# Reading substitutions in a nanobody against YhgF

The target is protein YhgF from Bacillota, possibly a single domain of it: MRPERDPRDELPAPLLKKDVLQLEDLKSGMELQGTVRNVVDFGAFVDIGVKQDGLVHISKLTKRFVKHPLDIVSVGDIVTVWVDSVDKQKGRVSLTMLPPGE

The starting binder is a nanobody, numbered sequentially along its chain: DVQLVESGGGLVQAGGSLGLSCAASGTSFSSNIYGWYRQAPGKQREMVATSGLGGTIHYADSAKGRFTISRDNAKNTVYLQMNSLKPEDTAVYYCNYFDFSRYSIDGMYWGQGTQVTVSS

Structure prediction before any mutation:
Amino acid sequence: MRPERDPRDELPAPLLKKDVLQLEDLKSGMELQGTVRNVVDFGAFVDIGVKQDGLVHISKLTKRFVKHPLDIVSVGDIVTVWVDSVDKQKGRVSLTMLPPGE
Amino acid sequence: DVQLVESGGGLVQAGGSLGLSCAASGTSFSSNIYGWYRQAPGKQREMVATSGLGGTIHYADSAKGRFTISRDNAKNTVYLQMNSLKPEDTAVYYCNYFDFSRYSIDGMYWGQGTQVTVSS
């Protein structure tokens, strides 16, 4: 047992490594933080830490009417998303910004 | 090779209806993002309707309540039913799909378009 006065014992341990999120780890309903990488007229591509960006379709940005996805999100935004569906064979991730369950 | 072919355009009176079709070969609408766009003379191409992978649909404000997008998977064909047509709906109508596994506009594919003309 190390003495409680050791400063290193009183500090948060450094993060030694993080699990790399893989496509196969994703499940429907999983809540994630992501970074908006591209915004197009039908949605936003969000980097959630897997090889492929996920797509939030314009219908999944908000419950209100949306004229253009740029009215809701911008490139570089950090957003909360939920995994809507995953096609592991094609490497596709569909995301929603609508909280599940309501 | 991917090919999209629109059909069903024509001349119609204001207040009338017209149904457009878009048949695909070399790909499947059921596994991609797809939609209808239009371009009037001298204007930028604009989205009319788009459908996500889960089948959720978004309409442009100008189309909402008048147009309906749908899909027939057996025929690999998408449709745009247009009701209550107005002269400002006059445009070349294009279907498109987006290859979801690609992240750039290089994954967007377009048909050659079908002309819709709405007379007053």

All structures and outcomes here come from building and scoring computer models, so they are predictions rather than measurements.

## 1. What does F100V/Y103N do?

In the binder's CDR3, Phe100 rests against target Leu55, Arg92 and Val93, while Tyr103 lies against target Phe45 and hydrogen-bonds to Gln52 and the Asp53 backbone. The variant ranks lower than the starting design, which remains the running best. Val100 reaches only target Arg92, and Asn103 only hydrogen-bonds to Asp53. Losing both rings probably leaves nonpolar target surface uncovered.

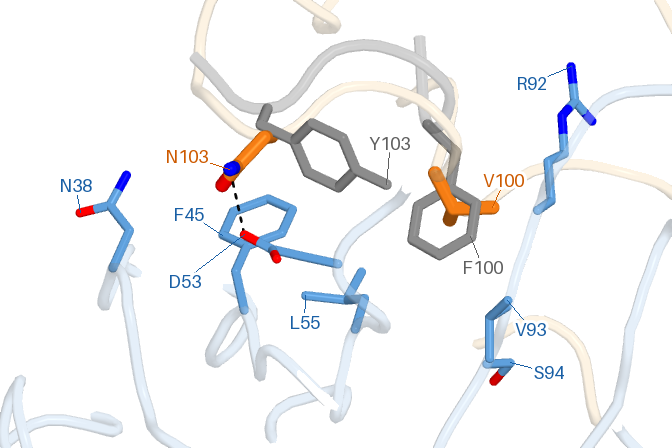
F100V/Y103N near target Phe45, Asp53, Leu55 and Arg92, with old side chains gray, new ones orange and target residues blue. Here and below, any dashes link polar atoms that lie close in one sampled model; only those that persist from model to model count as bonds in the text.

## 2. How does L53F/H58S fare?

In CDR2, Leu53 grazes target Arg92 and Ser94. Binder His58 contacts target Ile58, Phe65 and Val66 and hydrogen-bonds to the Val66 backbone. The modelled interaction gets weaker, and the pair is dropped. Phe53 settles against target Arg92, Val93 and Ser94, but Ser58 meets only Ser59, and binder Ser31 loses its hydrogen bond to target Lys90. Leaving the patch around target Phe65 seems to cost more than the new ring returns.

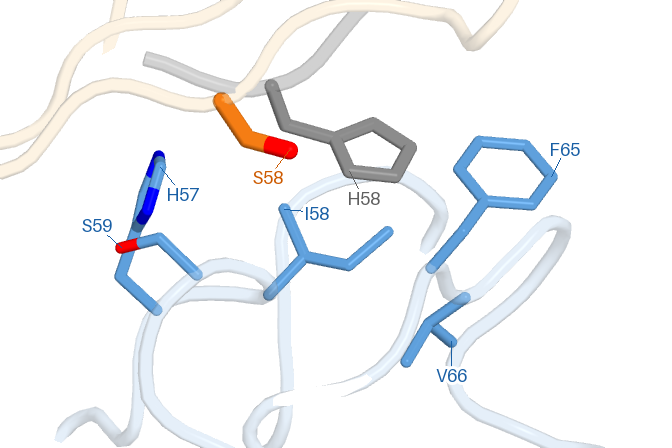
H58S beside target Ile58, Ser59, Phe65 and Val66.

## 3. What follows from T50S/H58L?

Thr50 in CDR2 touches target Phe42 and hydrogen-bonds to His57, while binder His58 covers the Phe65 patch. The pair is predicted to destabilize the complex severely and is discarded. No reliable pose emerges, so new contacts cannot be read. Serine lacks threonine's methyl group, and leucine lacks histidine's ring and hydrogen-bonding nitrogens; either loss could matter.

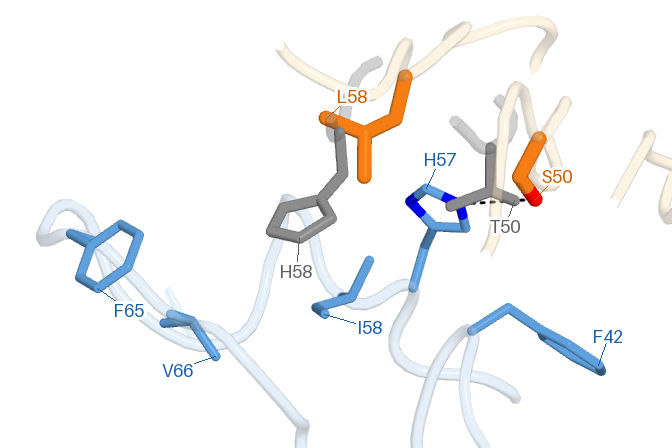
T50S/H58L with target Phe42, His57, Ile58, Phe65 and Val66.

## 4. What is the effect of I33F/Y103A?

Ile33 in CDR1 sits among target Phe42, Leu55 and His57, and binder Tyr103 spans target Phe45, Gln52 and Asp53. This variant ranks far lower, leaving the starting design in place. Its binding position is uncertain. Phenylalanine may crowd the space at 33, while alanine can replace neither tyrosine's ring nor its hydroxyl.

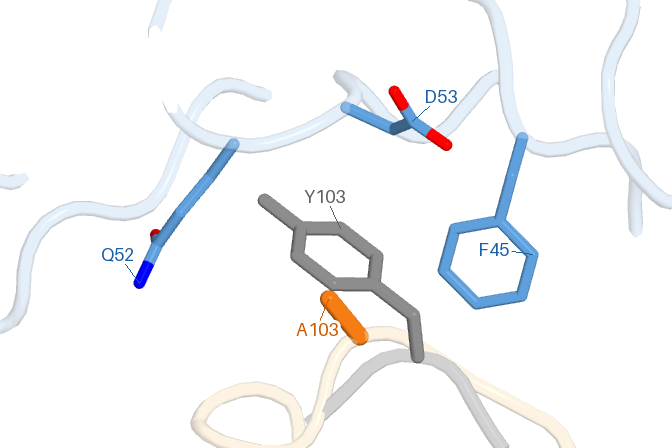
Y103A near target Phe45, Gln52 and Asp53.

## 5. What does T56S/H58W do?

Thr56 in CDR2 hydrogen-bonds to target Ser59 and touches Lys60, and binder His58 lies against target Ile58, Phe65 and Val66. The variant is predicted to bind more tightly and becomes the running best. Ser56 retains threonine's contacts. Trp58 lies against target Ile58 and Phe65, still bonding to the Val66 backbone, and binder Thr50 gains packing with target His57. The broader ring plausibly covers this nonpolar patch better, although the substitutions are not tested separately.

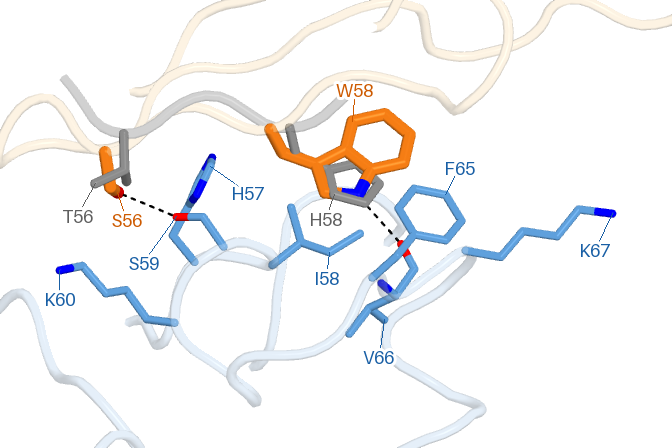
T56S/H58W beside target Ile58, Ser59, Lys60, Phe65 and Val66.

## 6. How does I33T/Y59P compare?

Binder Ile33 now contacts target Phe42 and Leu55, and Tyr59 in CDR2 only brushes target Phe65. The pair is predicted to be very harmful and is not kept. The model cannot place this binder with confidence. Threonine brings a hydroxyl to a nonpolar site, and proline, lacking a backbone NH, may distort the strand carrying binder Trp58.

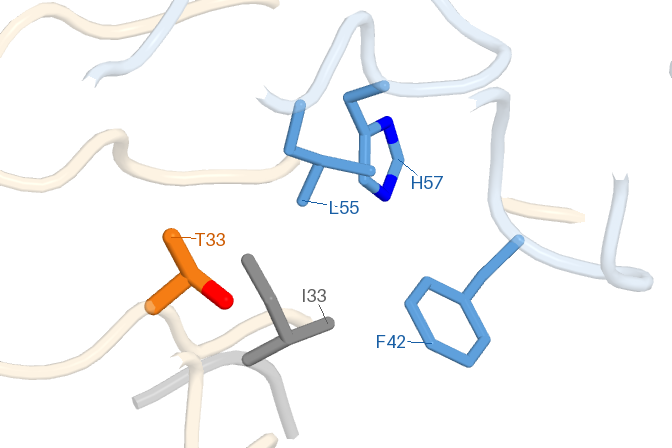
I33T among target Phe42, Leu55 and His57.

## 7. What happens with T50D/I57G?

Binder Thr50 touches and hydrogen-bonds to target His57, while Ile57 in CDR2 has marginal contact with target Ser59. The variant is predicted to bind more weakly, so the running best stands. Asp50 preserves both interactions with target His57, but binder Ser56 loses its hydrogen bond to target Ser59. Glycine may loosen CDR2, or the aspartate may be costly to shield from water.

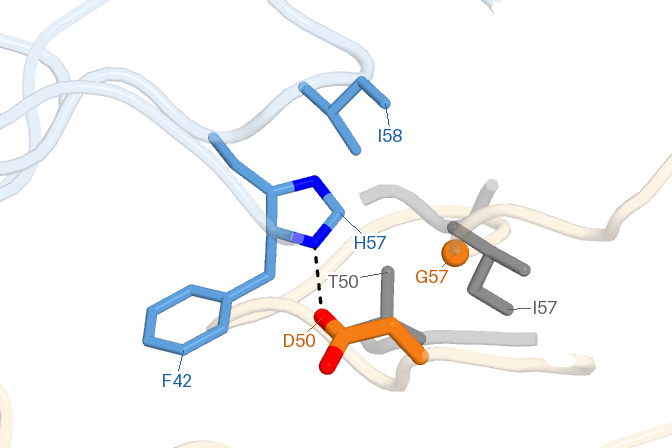
T50D/I57G near target Phe42, His57 and Ile58.

## 8. Where does S31R/T50L rank?

Ser31 in CDR1 touches target Lys90 and bonds through its backbone to Arg92, while binder Thr50 engages target His57. The variant ranks much lower and is set aside. Without a dependable pose, the reasons are guesses: arginine brings positive charge near target Lys90 and Arg92, and leucine removes a hydrogen-bonding hydroxyl.

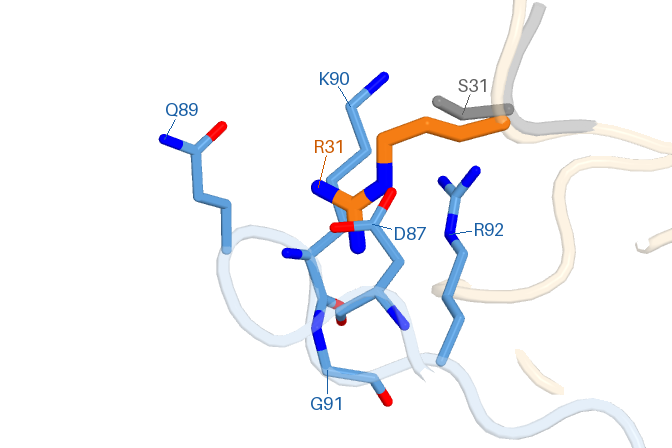
S31R, laid onto the earlier design's pose, near target Asp87, Lys90 and Arg92.

## 9. What does S31W/I33V bring?

Binder Ser31 contacts target Lys90 and Arg92, and binder Ile33 meets target Phe42 and Leu55. The modelled interaction gets stronger, and both substitutions join the running best. Trp31 spreads over target Ser85, Val86, Asp87 and Arg92, keeping the backbone hydrogen bond. Val33 holds only target Phe42, and binder Ser56 loses its bond to target Ser59. The wide, uncharged ring may outweigh those losses, though valine's share is unknown.

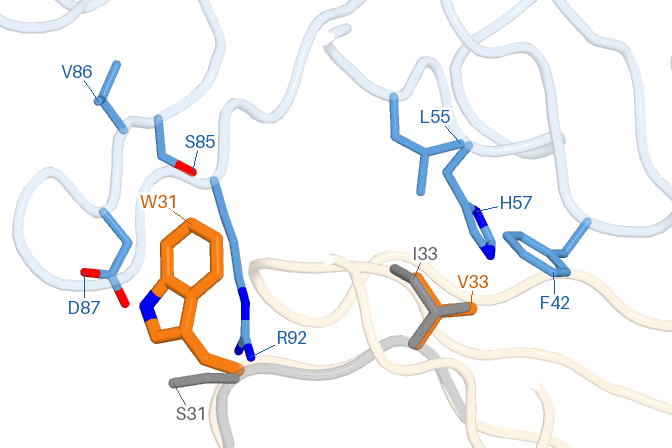
S31W/I33V with target Phe42, Leu55, Ser85, Val86, Asp87 and Arg92.

## 10. How does G52S/F98D fare?

Gly52 in CDR2 makes a backbone hydrogen bond to target His57, and Phe98 in CDR3 nestles against target Phe42 and Phe45. The pair is predicted to destabilize the complex greatly and is dropped. No trustworthy pose results. The likelier cause is Asp98, which would put a charge against aromatic rings that offer it no partner.

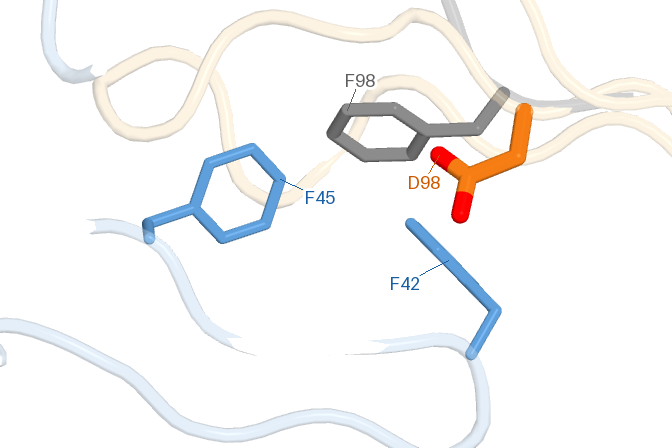
F98D, overlaid on the earlier design's pose, beside target Phe42 and Phe45.

## 11. What is the effect of Y34V/F100L?

Tyr34 in CDR1 has no consistent target contact, while binder Phe100 touches target Leu55 and Arg92. The pair is predicted to be harmless but no improvement, so it is not carried forward. Val34 also stays off the target. Leu100 keeps phenylalanine's partners and adds target Phe45, suggesting that this site needs nonpolar bulk more than a ring.

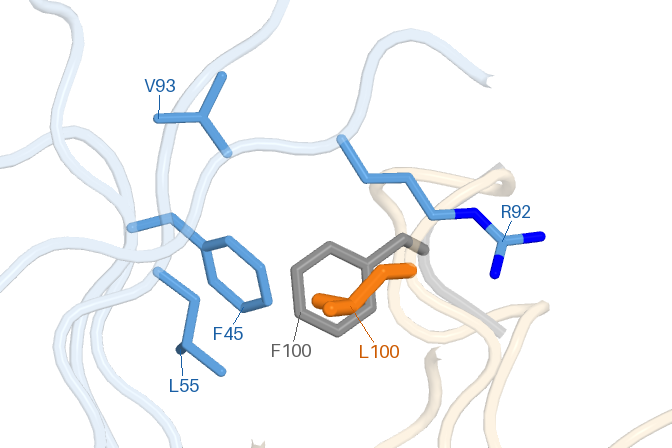
F100L among target Phe45, Leu55, Arg92 and Val93.

## 12. What follows from S56I/F100Y?

Binder Ser56 skims target His57, Ser59 and Lys60, and binder Phe100 leans on target Leu55 and Arg92. The modelled interaction gets much weaker, and the running best is unchanged. Ile56 touches target Lys60. Tyr100 adds contact with target Phe45 and hydrogen-bonds to the backbone of Asp53, Leu55 and Val93. However, binder Thr50 loses its bond to target His57, and binder Asp99 its salt bridge with target Arg92. Fitting the larger side chains may displace these neighbors, so new hydrogen bonds need not mean a net gain.

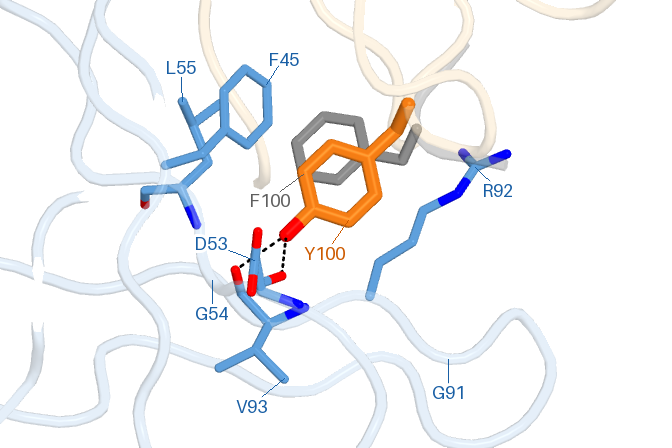
F100Y near target Phe45, Asp53, Leu55, Arg92 and Val93.

## 13. What does S56T/W58T do?

Binder Ser56 is only lightly engaged around target Ser59, whereas binder Trp58 contacts target Ile58, Phe65 and Lys67 and bonds to the Val66 backbone. The variant is predicted to bind far more weakly and is discarded. Its placement is unreliable. Since the starting design accommodates Thr56, losing the ring at 58 is the more probable cause.

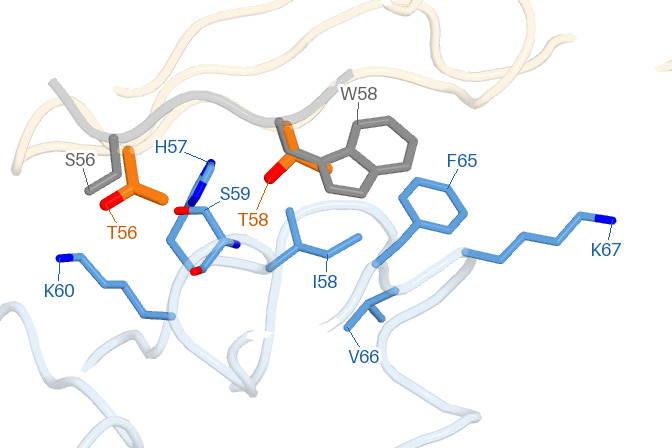
S56T/W58T, laid onto the earlier design's pose, near target Ile58, Ser59, Phe65 and Lys67.

## 14. How does G52L/G55S compare?

Binder Gly52 bonds through its backbone to target His57, and Gly55, also in CDR2, has no regular target contact. The pair is predicted to be helpful and gives the new running best. Leu52 rests against target His57 in place of that bond, while Ser55 stays clear. Binder Thr50 gains contact with target Phe42, and binder Ser56 with His57, although binder Trp31 loses target Asp87 and its backbone bond to Arg92. Fuller packing around target His57 may explain the gain, as may a stiffer loop with fewer glycines.

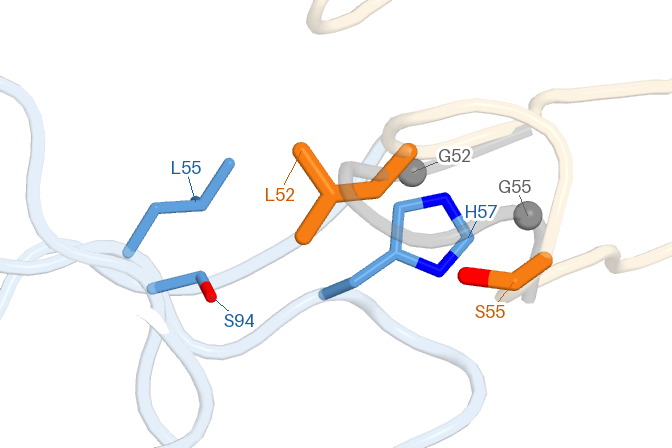
G52L/G55S near target Leu55, His57 and Ser94.

## 15. Where does F98Y/F100L rank?

Binder Phe98 lies against target Phe42 and Phe45, and binder Phe100 against target Leu55 and Arg92. The variant ranks about level with the running best, which is retained. Tyr98 and Leu100 keep the same partners, probably because one preserves the ring and the other the nonpolar bulk.

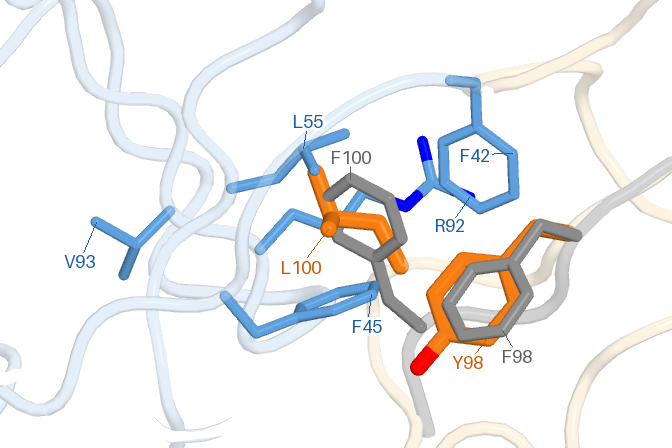
F98Y/F100L with target Phe42, Phe45, Leu55 and Arg92.

## 16. What happens with V33A/F100R?

Binder Val33 contacts target Phe42, while binder Phe100 covers target Leu55 and Arg92. The pair is predicted to be strongly harmful and is not adopted. Ala33 still reaches target Phe42, but Arg100 makes no lasting contact. Its charge likely suits neither the nonpolar Leu55 nor the positive Arg92 of the target, though the smaller alanine may contribute.

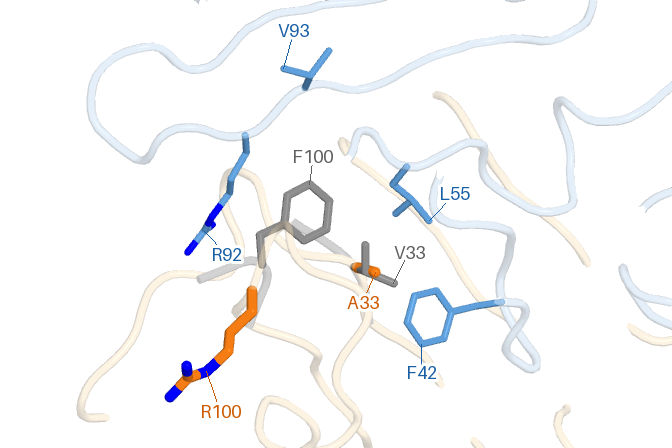
V33A/F100R near target Phe42, Leu55, Arg92 and Val93.

## 17. What does S30T/L52E bring?

Ser30 in CDR1 grazes target Lys90 and Arg92, and binder Leu52 lies against target His57. The modelled interaction is essentially unchanged, and the running best stays. Thr30 remains peripheral. Glu52 keeps the contact with target His57 and hydrogen-bonds to Ser94, while binder Ser56 gains a bond to target Lys60. These bonds may only repay the cost of partly burying a charge.

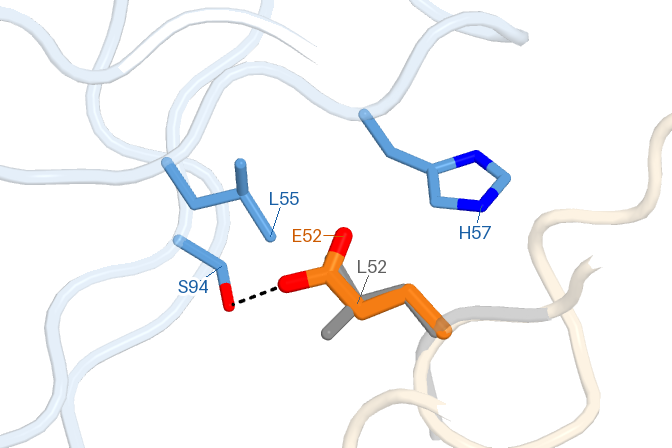
L52E beside target Leu55, His57 and Ser94.

## What does this target want from a binder?

The best design overall is variant 14, carrying S31W/I33V/G52L/G55S/T56S/H58W. It has a confidently modelled interface and is predicted to bind far more tightly than the starting design.

Its sequence is: DVQLVESGGGLVQAGGSLGLSCAASGTSFSWNVYGWYRQAPGKQREMVATSLLGSSIWYADSAKGRFTISRDNAKNTVYLQMNSLKPEDTAVYYCNYFDFSRYSIDGMYWGQGTQVTVSS

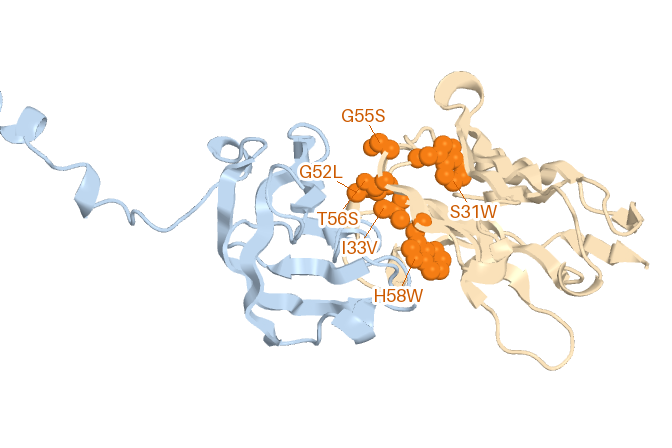
The final complex, with the target pale blue, the binder pale orange and side chains that differ from the start as orange spheres.

Because substitutions come in pairs, preferences at single positions are inferences. The predictions favor nonpolar cover for target Phe42, Phe45 and Leu55: an aromatic ring at binder position 98, phenylalanine or leucine at 100, tyrosine at 103 and a modest branched side chain at 33. Binder Met47 and Met108 also meet target Phe42, and framework Tyr37 hydrogen-bonds to target Asp41.

In CDR2, the predictions favor tryptophan at 58, covering target Ile58 and Phe65. Around target His57 they favor threonine at 50, leucine or glutamate at 52 and a small residue at 56. Tryptophan at 31 arrives with a predicted gain, but it is not among the final design's steady contacts, so its role is less certain.

The changes to avoid, judging by the variants that rank lower, are removing the ring at 58 or 103, placing a charge at 98 or 100, putting a bulky, polar or very small residue at 33, and replacing Thr50. Added hydrogen bonds deserve caution when they come at the expense of existing ones, as they do with Tyr100.